# Side-chain swaps in a minibinder against a DUF2887 domain

The binder covered a largely hydrophobic surface of a DUF2887 domain-containing protein from Cyanophyceae, made up of an exposed β-strand edge, a helix rich in aromatic and charged residues, and a neighbouring loop. All structures were computed, and each change in binding reflects a prediction model's assessment of the interface rather than a measurement.

Target sequence: MKTDILFYELIQEFPQIFFEVILGRSGKDSGAYEFRAPEIKQPSFRLDGLFATRAGFESEPLYFLEFQTYADDEFYDRFFAEIFLYFRQYRPPNKDWYGIVVYD

Starting binder, 83 residues: QLYVLIFKSPSLALAEEDEEAEELFEELEELVDSDDEDIIEASRKLNRKLLKKQAKDSGRKIYRGPFYNHGNVVFPYFYVIKV

In silico complex, binder last:
């Protein structure tokens, strides 16, 4: 069992852990967010996870999340493509974002 | 051991400020049904454009981690966190 599967399930169930451990923010800040795994229309592009803001918190950034064992240049190019396509397909009102890659 | 790379990329408000960036976003969007290689190349163009607009910011940290040698992508704003 890969560590990323267990951690993915953990932060999905307990998002405050992501905010405290990964972001160094108060776990209470996770209350402004909802965890999603949105589809991208191109099937070969798939986001592992997204912390999207709930209504009223659109001034806060989006957090795009990926889990990797190791990554080459193609991974990062694909990750950016997924993020850019997300913004065009879903048109979220947020102006800022962070990309987060967790390596095990 | 976990390693976390956090990218702080330029705000997408840059696309609102730059007609060339908007054109690149439109190109990328039009390629959604194309081969992965075409989509990835369009993404590279867009990422380079956005990063050029941010290249002059002071105070950014550069960390030599597992990503130092992937020369197609430049991250003027990133942090590495060891967990």
């Amino acid at each position: 069992m890969k560590t990323d599967i267990l951690f993915y399930e953990l932060i999905q169930e307990f998002p405050q852990i992501f905010f405290e451990v990964i972001l160094g923010r108060s776990g209470k800040d996770s209350g402004a967010y909802e965890f999603r795994a949105p589809e991208i229309k191109q099937p070969s592009f798939r986001l592992d996870g997204l912390f999207a803001t709930r209504a009223g918190f659109e001034s806060e950034p989006l957090y795009f999340l990926e889990f990797q064992t190791y990554a080459d240049d193609e991974f990062y190019d694909r990750f950016f493509a997924e993020i850019f396509l997300y913004f065009r397909q879903y048109r979220p009102p947020n102006k800022d974002w962070y990309g987060i890659v967790v390596y095990d | 051991q976990l390693y976390v790379l956090i990218f702080k990329s330029p705000s997408l408000a840059l696309a609102e400020e730059d007609e060339e960036a908007e054109e690149l976003f439109e190109e990328l969007e039009e390629l959604v049904d194309s081969d992965d290689e075409d989509i990835i190349e369009a993404s590279r163009k867009l990422n380079r454009k956005l990063l050029k607009k941010q290249a002059k910011d002071s105070g950014r940290k550069i960390y030599r981690g597992p990503f130092y040698n992937h020369g197609n992508v430049v991250f003027p704003y990133f942090y590495v966190i060891k967990v």

The binder's first strand paired with the target's strand around Gly99 to Tyr103, while its second and third helices lay against the target's Asp77 to Arg88. Each mutant was compared with the template, meaning the best design up to that point. Swapped residues always belong to the binder.

## The paired strand and flanking helices

With asparagine in place of Leu31, predicted binding was far weaker than the template's, and no reliable pose emerged. Leu31, in the second helix, had no persistent target contact, so the contacts did not explain the loss. It may have supported the binder's own fold.

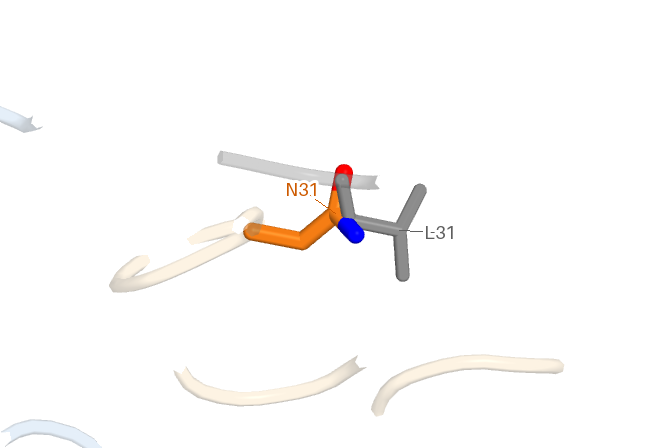
Asparagine in place of Leu31, overlaid on the template's pose with no target residue near enough to draw; close-ups show old side chains in gray, new ones in orange and target residues in blue. Only one of the repeated predictions is pictured each time, with dashes for its possible hydrogen bonds; the discussion ignores those that don't recur across predictions.

The mutant with isoleucine in place of Phe7 and lysine in place of Asn47 was predicted to bind far worse and could not be placed with confidence. Phe7, on the first strand, had rested against the target's Tyr76, Phe79 and Gly99, and Asn47, in the third helix, against its Phe80 and Phe84. Neither swap could be blamed individually.

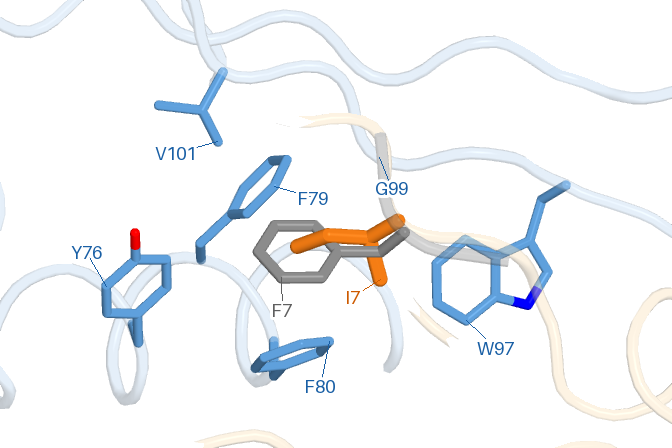
Isoleucine in place of Phe7, with target Tyr76, Phe79, Phe80 and Trp97.

Leucine in place of Phe7, with phenylalanine in place of Leu12, rendered the binder far less potent in the model, again without a dependable pose. Leu12, in the first helix, had fitted against the target's Phe87 and Trp97. Either change of shape could have disturbed the aromatic packing.

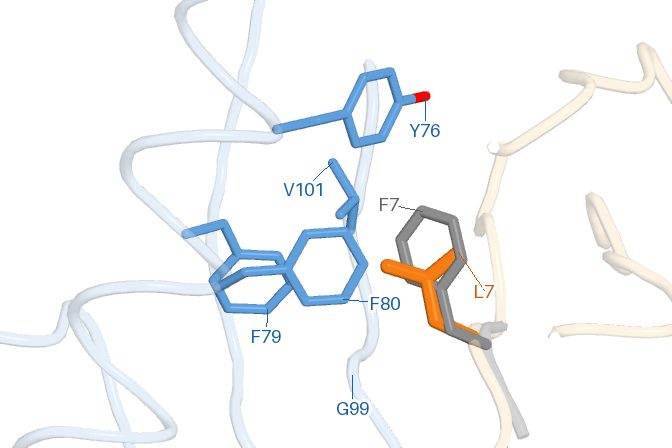
Leucine in place of Phe7, with target Tyr76, Phe79 and Phe80.

Relative to the template, lysine in place of Tyr3 made the predicted interaction far weaker and left the pose uncertain. Tyr3 had hydrogen-bonded to the target's Tyr103 through the backbone, which lysine could also do, so the ring may have helped steady the strand.

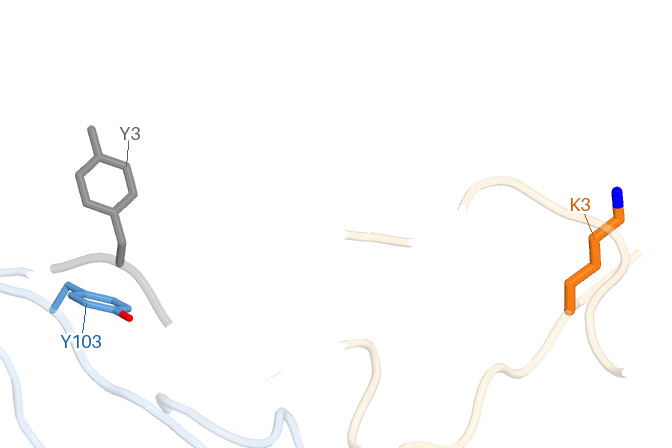
Lysine in place of Tyr3, overlaid on the template's pose beside target Tyr103.

All told, the mutant with leucine in place of Glu29 was expected to bind far more weakly, with no credible pose. Glu29, in the second helix, had lain against the target's Arg88 and formed a salt bridge that leucine cannot make.

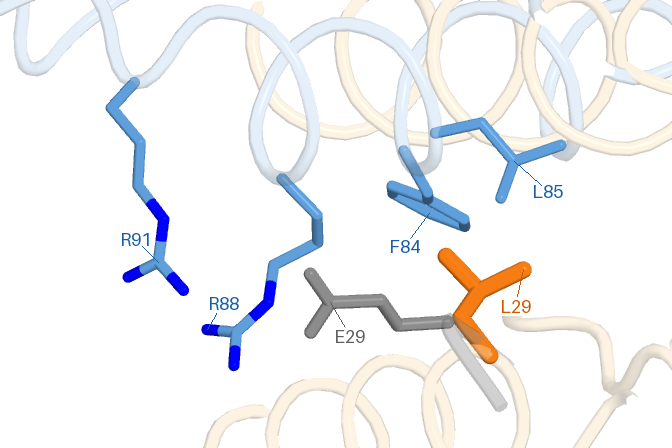
Leucine in place of Glu29, overlaid on the template's pose near target Arg88 and Arg91.

Glutamine in place of Glu29 also gave far weaker predicted binding than the template and no settled pose. Glutamine keeps glutamate's size and polarity, which suggested that the negative charge facing the target's Arg88 was what mattered.

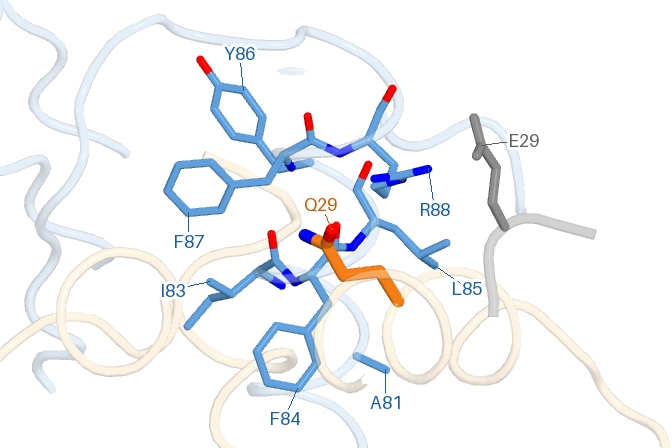
Glutamine in place of Glu29, overlaid on the template's pose near target Phe84, Leu85 and Arg88.

The mutant with valine in place of Asp36 and isoleucine in place of Val73 bound far worse in the model, which could not position it reliably. Asp36, in the third helix, had hydrogen-bonded to the target's Ser44, touched its Phe45 and formed a salt bridge with its Arg78. Loop residue Val73 had no lasting contact, making the lost carboxylate the likelier, though unproven, cause.

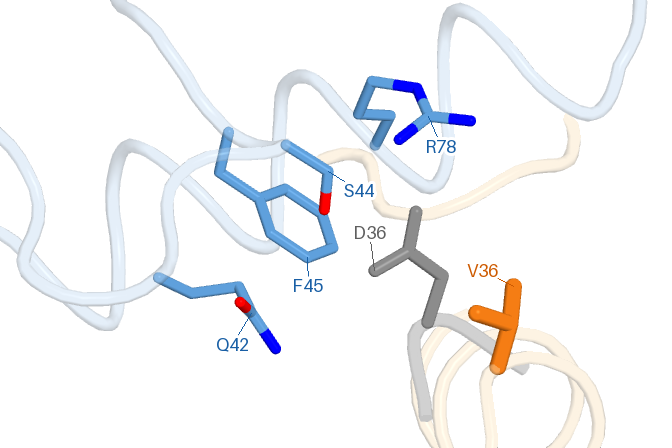
Valine in place of Asp36, overlaid on the template's pose with target Gln42, Ser44, Phe45 and Arg78.

## The binder's loops

Glycine in place of Asp33 rendered the binder more potent in the prediction, and this mutant became the template. Asp33 had only grazed the target's Gln42, whereas glycine hydrogen-bonded to it through the backbone, perhaps because the loop could turn more freely. The binder's Asp36 also bonded to Gln42, and its Ile40 reached target Arg78, although its Val32 stopped packing against Gln42.

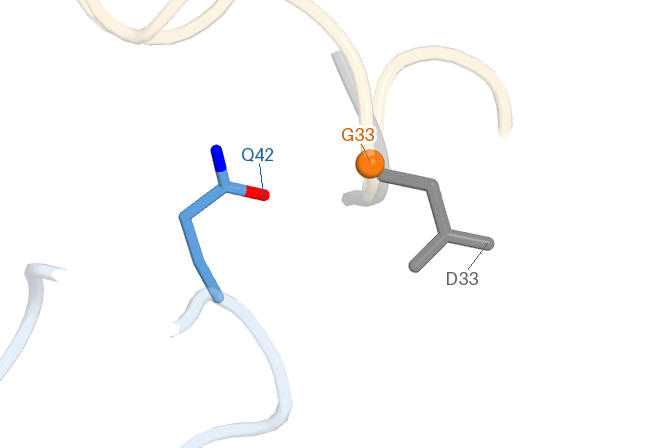
Glycine in place of Asp33, with target Gln42.

Relative to that template, glycine in place of Ser9 and leucine in place of Ile40 strengthened the predicted interaction, and both were carried forward. Ser9, just past the first strand, had leaned on the target's Trp97. Gly9 made a backbone hydrogen bond to it instead, and the binder's Pro10 bonded to and packed against it while Leu12 lost contact there. In the third helix, Leu40 added the target's Glu74 to existing contacts with Asp77 and Arg78. The swaps' separate contributions were unresolved.

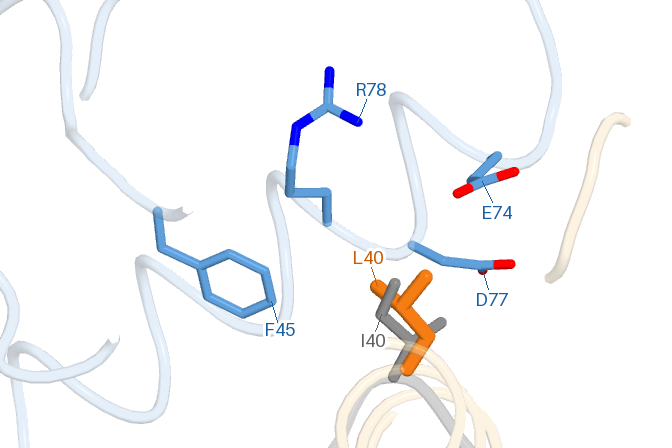
Leucine in place of Ile40, with target Phe45, Glu74, Asp77 and Arg78.

Overall, the mutant with tyrosine in place of Gly9 was predicted to bind more weakly. The ring reached the target's Phe80 and Trp97, but the binder's residues 9 and 10 lost their backbone bonds to Trp97, and its Ser11 let go of target Asp96. Close backbone approach appeared more valuable here than added bulk.

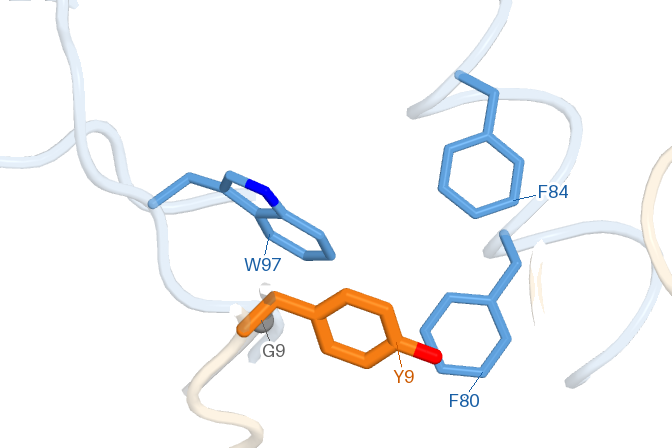
Tyrosine in place of Gly9, with target Phe80, Phe84 and Trp97.

## The aromatic face and its margins

Leucine in place of Phe25 and phenylalanine in place of Leu28, set against the template, gave weaker modelled binding. In the second helix, residue 25 lost the target's Phe84, while residue 28 kept Phe84 and Leu85 and added Arg88. The salt bridge from binder Glu22 to Arg88 disappeared, suggesting that moving the ring unsettled nearby polar contacts.

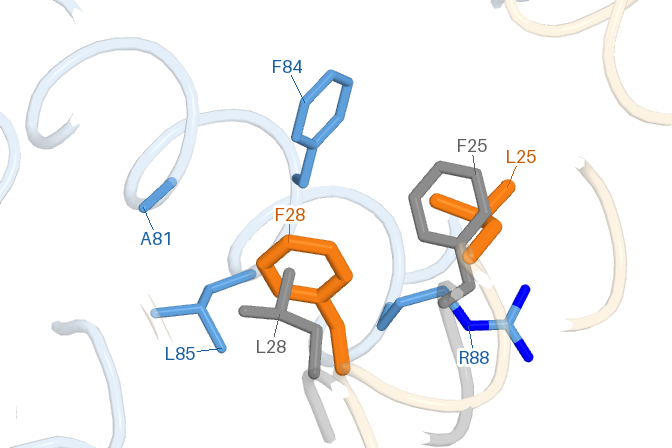
Leucine in place of Phe25 and phenylalanine in place of Leu28, with target Phe84, Leu85 and Arg88.

The mutant with glutamate in place of Leu28 and glutamine in place of Val83 was predicted to bind far worse and yielded no trustworthy pose. Leu28 had covered the target's Phe84 and Leu85, where burying a charge would probably be costly. The terminal Val83 had no regular contact, but its swap was not tested alone.

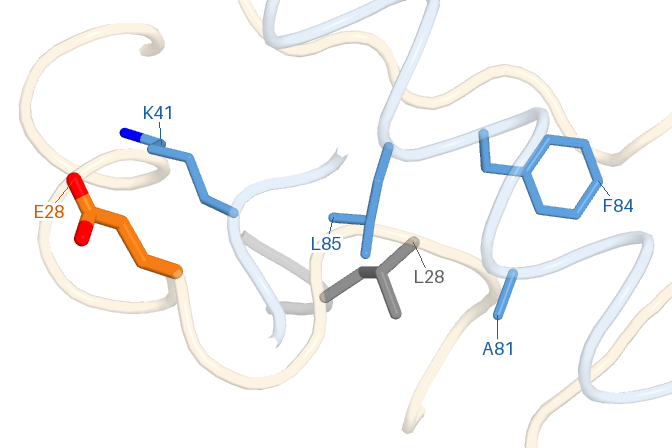
Glutamate in place of Leu28, overlaid on the template's pose with target Phe84 and Leu85.

Methionine in place of Phe7, with glutamate in place of His70, left predicted potency essentially unchanged, and neither was retained. The flexible methionine lost the target's Trp97 but kept Phe79, Phe80 and the backbone bond to Gly99, apparently filling enough of the site. Loop residue 70 gave up only a marginal contact with target Asp73.

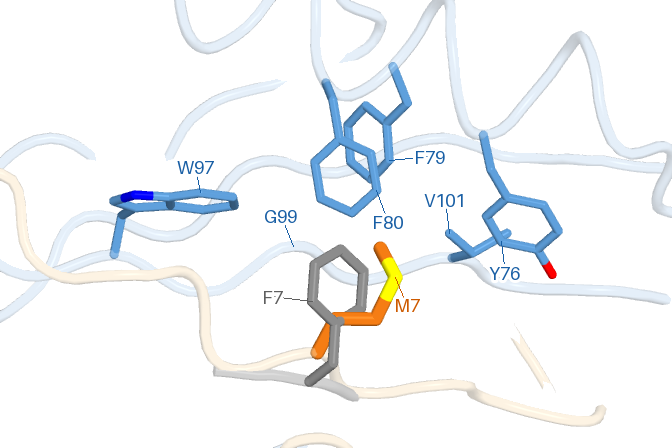
Methionine in place of Phe7, with target Phe79, Phe80, Trp97 and Gly99.

Compared with the template, tryptophan in place of Ala13 and lysine in place of Gly33 made the computed interaction far weaker. Trp13, in the first helix, pressed against the target's Lys95, which alanine had scarcely reached, and the bond from binder Gly9 to target Trp97 was lost. Lys33 forfeited the backbone bond to target Gln42. Either loop could have accounted for the decline.

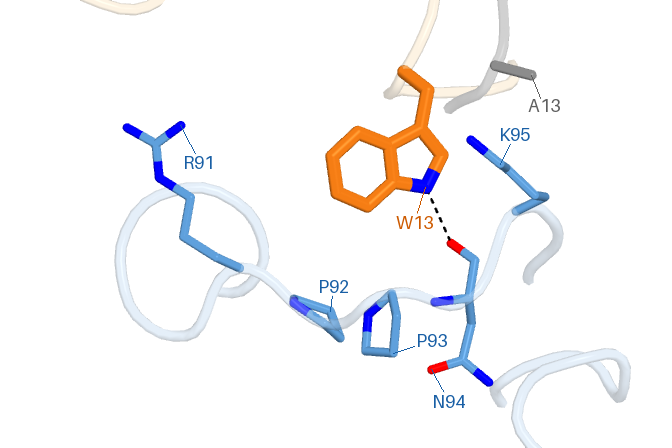
Tryptophan in place of Ala13, with the target segment from Arg91 to Lys95.

On balance, the mutant with glutamine in place of Ser43 and glutamate in place of Ile81 was expected to bind no differently, so the template stood. In the third helix, Gln43 moved its hydrogen bond from the target's Ala81 backbone to that of Asp77 and added packing against Asp77, Phe80 and Phe84. On the second strand, residue 81 lost the target's Ile22, possibly offsetting that gain.

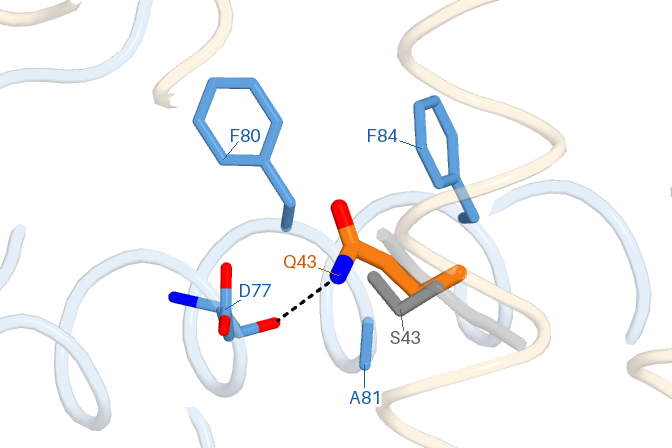
Glutamine in place of Ser43, with target Asp77, Phe80, Ala81 and Phe84.

## The first strand and its surroundings

Proline in place of Lys8 and lysine in place of Asn47 gave stronger predicted binding than the template, and both were kept. Pro8 stayed against the target's Tyr98 but gave up a salt bridge to its Asp96. Lys47 maintained contact with target Phe80 and Phe84 and gained a salt bridge to Asp77. Lysine's hydrocarbon stem and charged tip plausibly suited that mixed surface, although proline may have contributed by stiffening the strand's end.

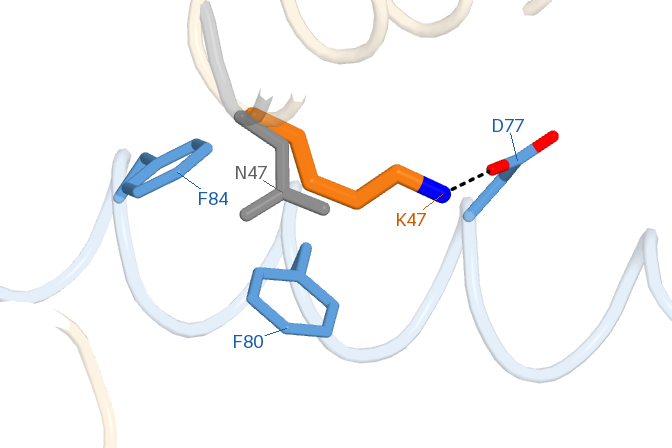
Lysine in place of Asn47, with target Asp77, Phe80 and Phe84.

The mutant with isoleucine in place of both Phe7 and Pro10 was predicted to bind worse. Ile7 gained the target's Tyr76 but lost Phe80 and Trp97, and Ile10 kept its backbone bond to Trp97 without packing against it. Both mutants containing Ile7 thus fared poorly, hinting at a mismatch in shape, although that swap was never isolated.

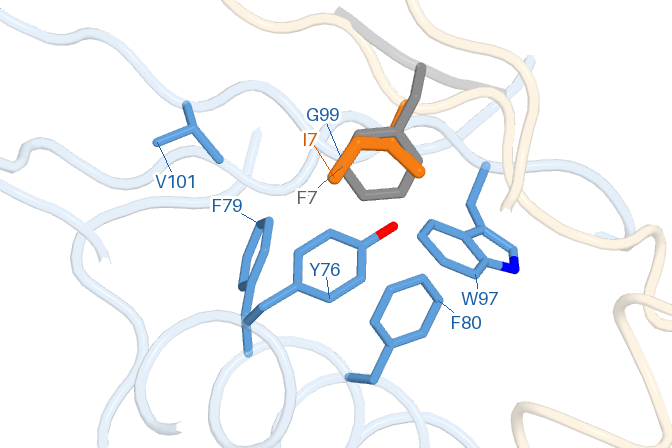
Isoleucine in place of Phe7, with target Tyr76, Phe79, Phe80 and Trp97.

Isoleucine in place of Leu12 rendered the binder neither more nor less potent in the model and was not adopted. It preserved the packing against the target's Phe87 and Lys95 and the backbone bond to Lys95, so either isomer seemed to fit.

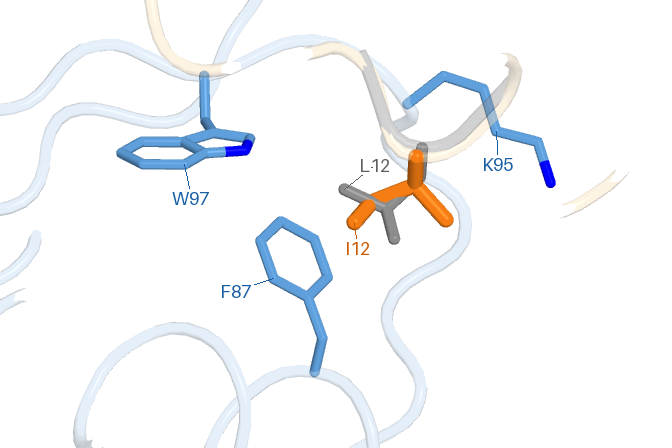
Isoleucine in place of Leu12, with target Phe87, Lys95 and Trp97.

## What the target wants from a binder

The best design carried Pro8, Gly9, Gly33, Leu40 and Lys47, and was predicted to bind far better than the starting binder, with a confidently modelled interface.

Final binder: QLYVLIFPGPSLALAEEDEEAEELFEELEELVGSDDEDILEASRKLKRKLLKKQAKDSGRKIYRGPFYNHGNVVFPYFYVIKV

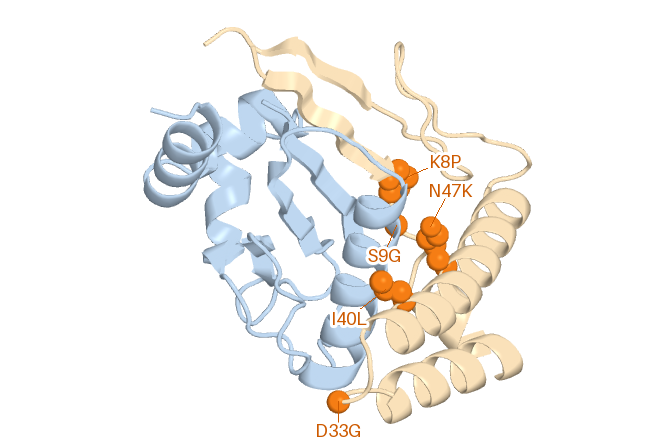
The final complex, with the target in pale blue, the binder in pale orange and side chains that differ from the start as orange spheres.

The predictions favored backbone pairing along the target's strand from Trp97 to Tyr103, with tyrosine retained at binder position 3 and phenylalanine, or possibly methionine, at position 7. Glycine suited binder positions 9 and 33, where the backbone approached target Trp97 and Gln42, and leucine or isoleucine served at position 12.

Along the target's helix, the predictions favored covering Phe84 and Leu85 with the binder's Phe25 and Leu28 and matching the surrounding charges. That meant glutamate at binder position 29 for Arg88 and, less certainly, lysine at 47 for Asp77, with Leu40 nearby and Asp36 bonding to the target's Gln42 and Ser44. They argued against neutralizing Glu29, adding bulk to the glycine loops, placing a charge on the hydrophobic patch, or putting asparagine in place of Leu31, which mattered despite lacking a stable target contact.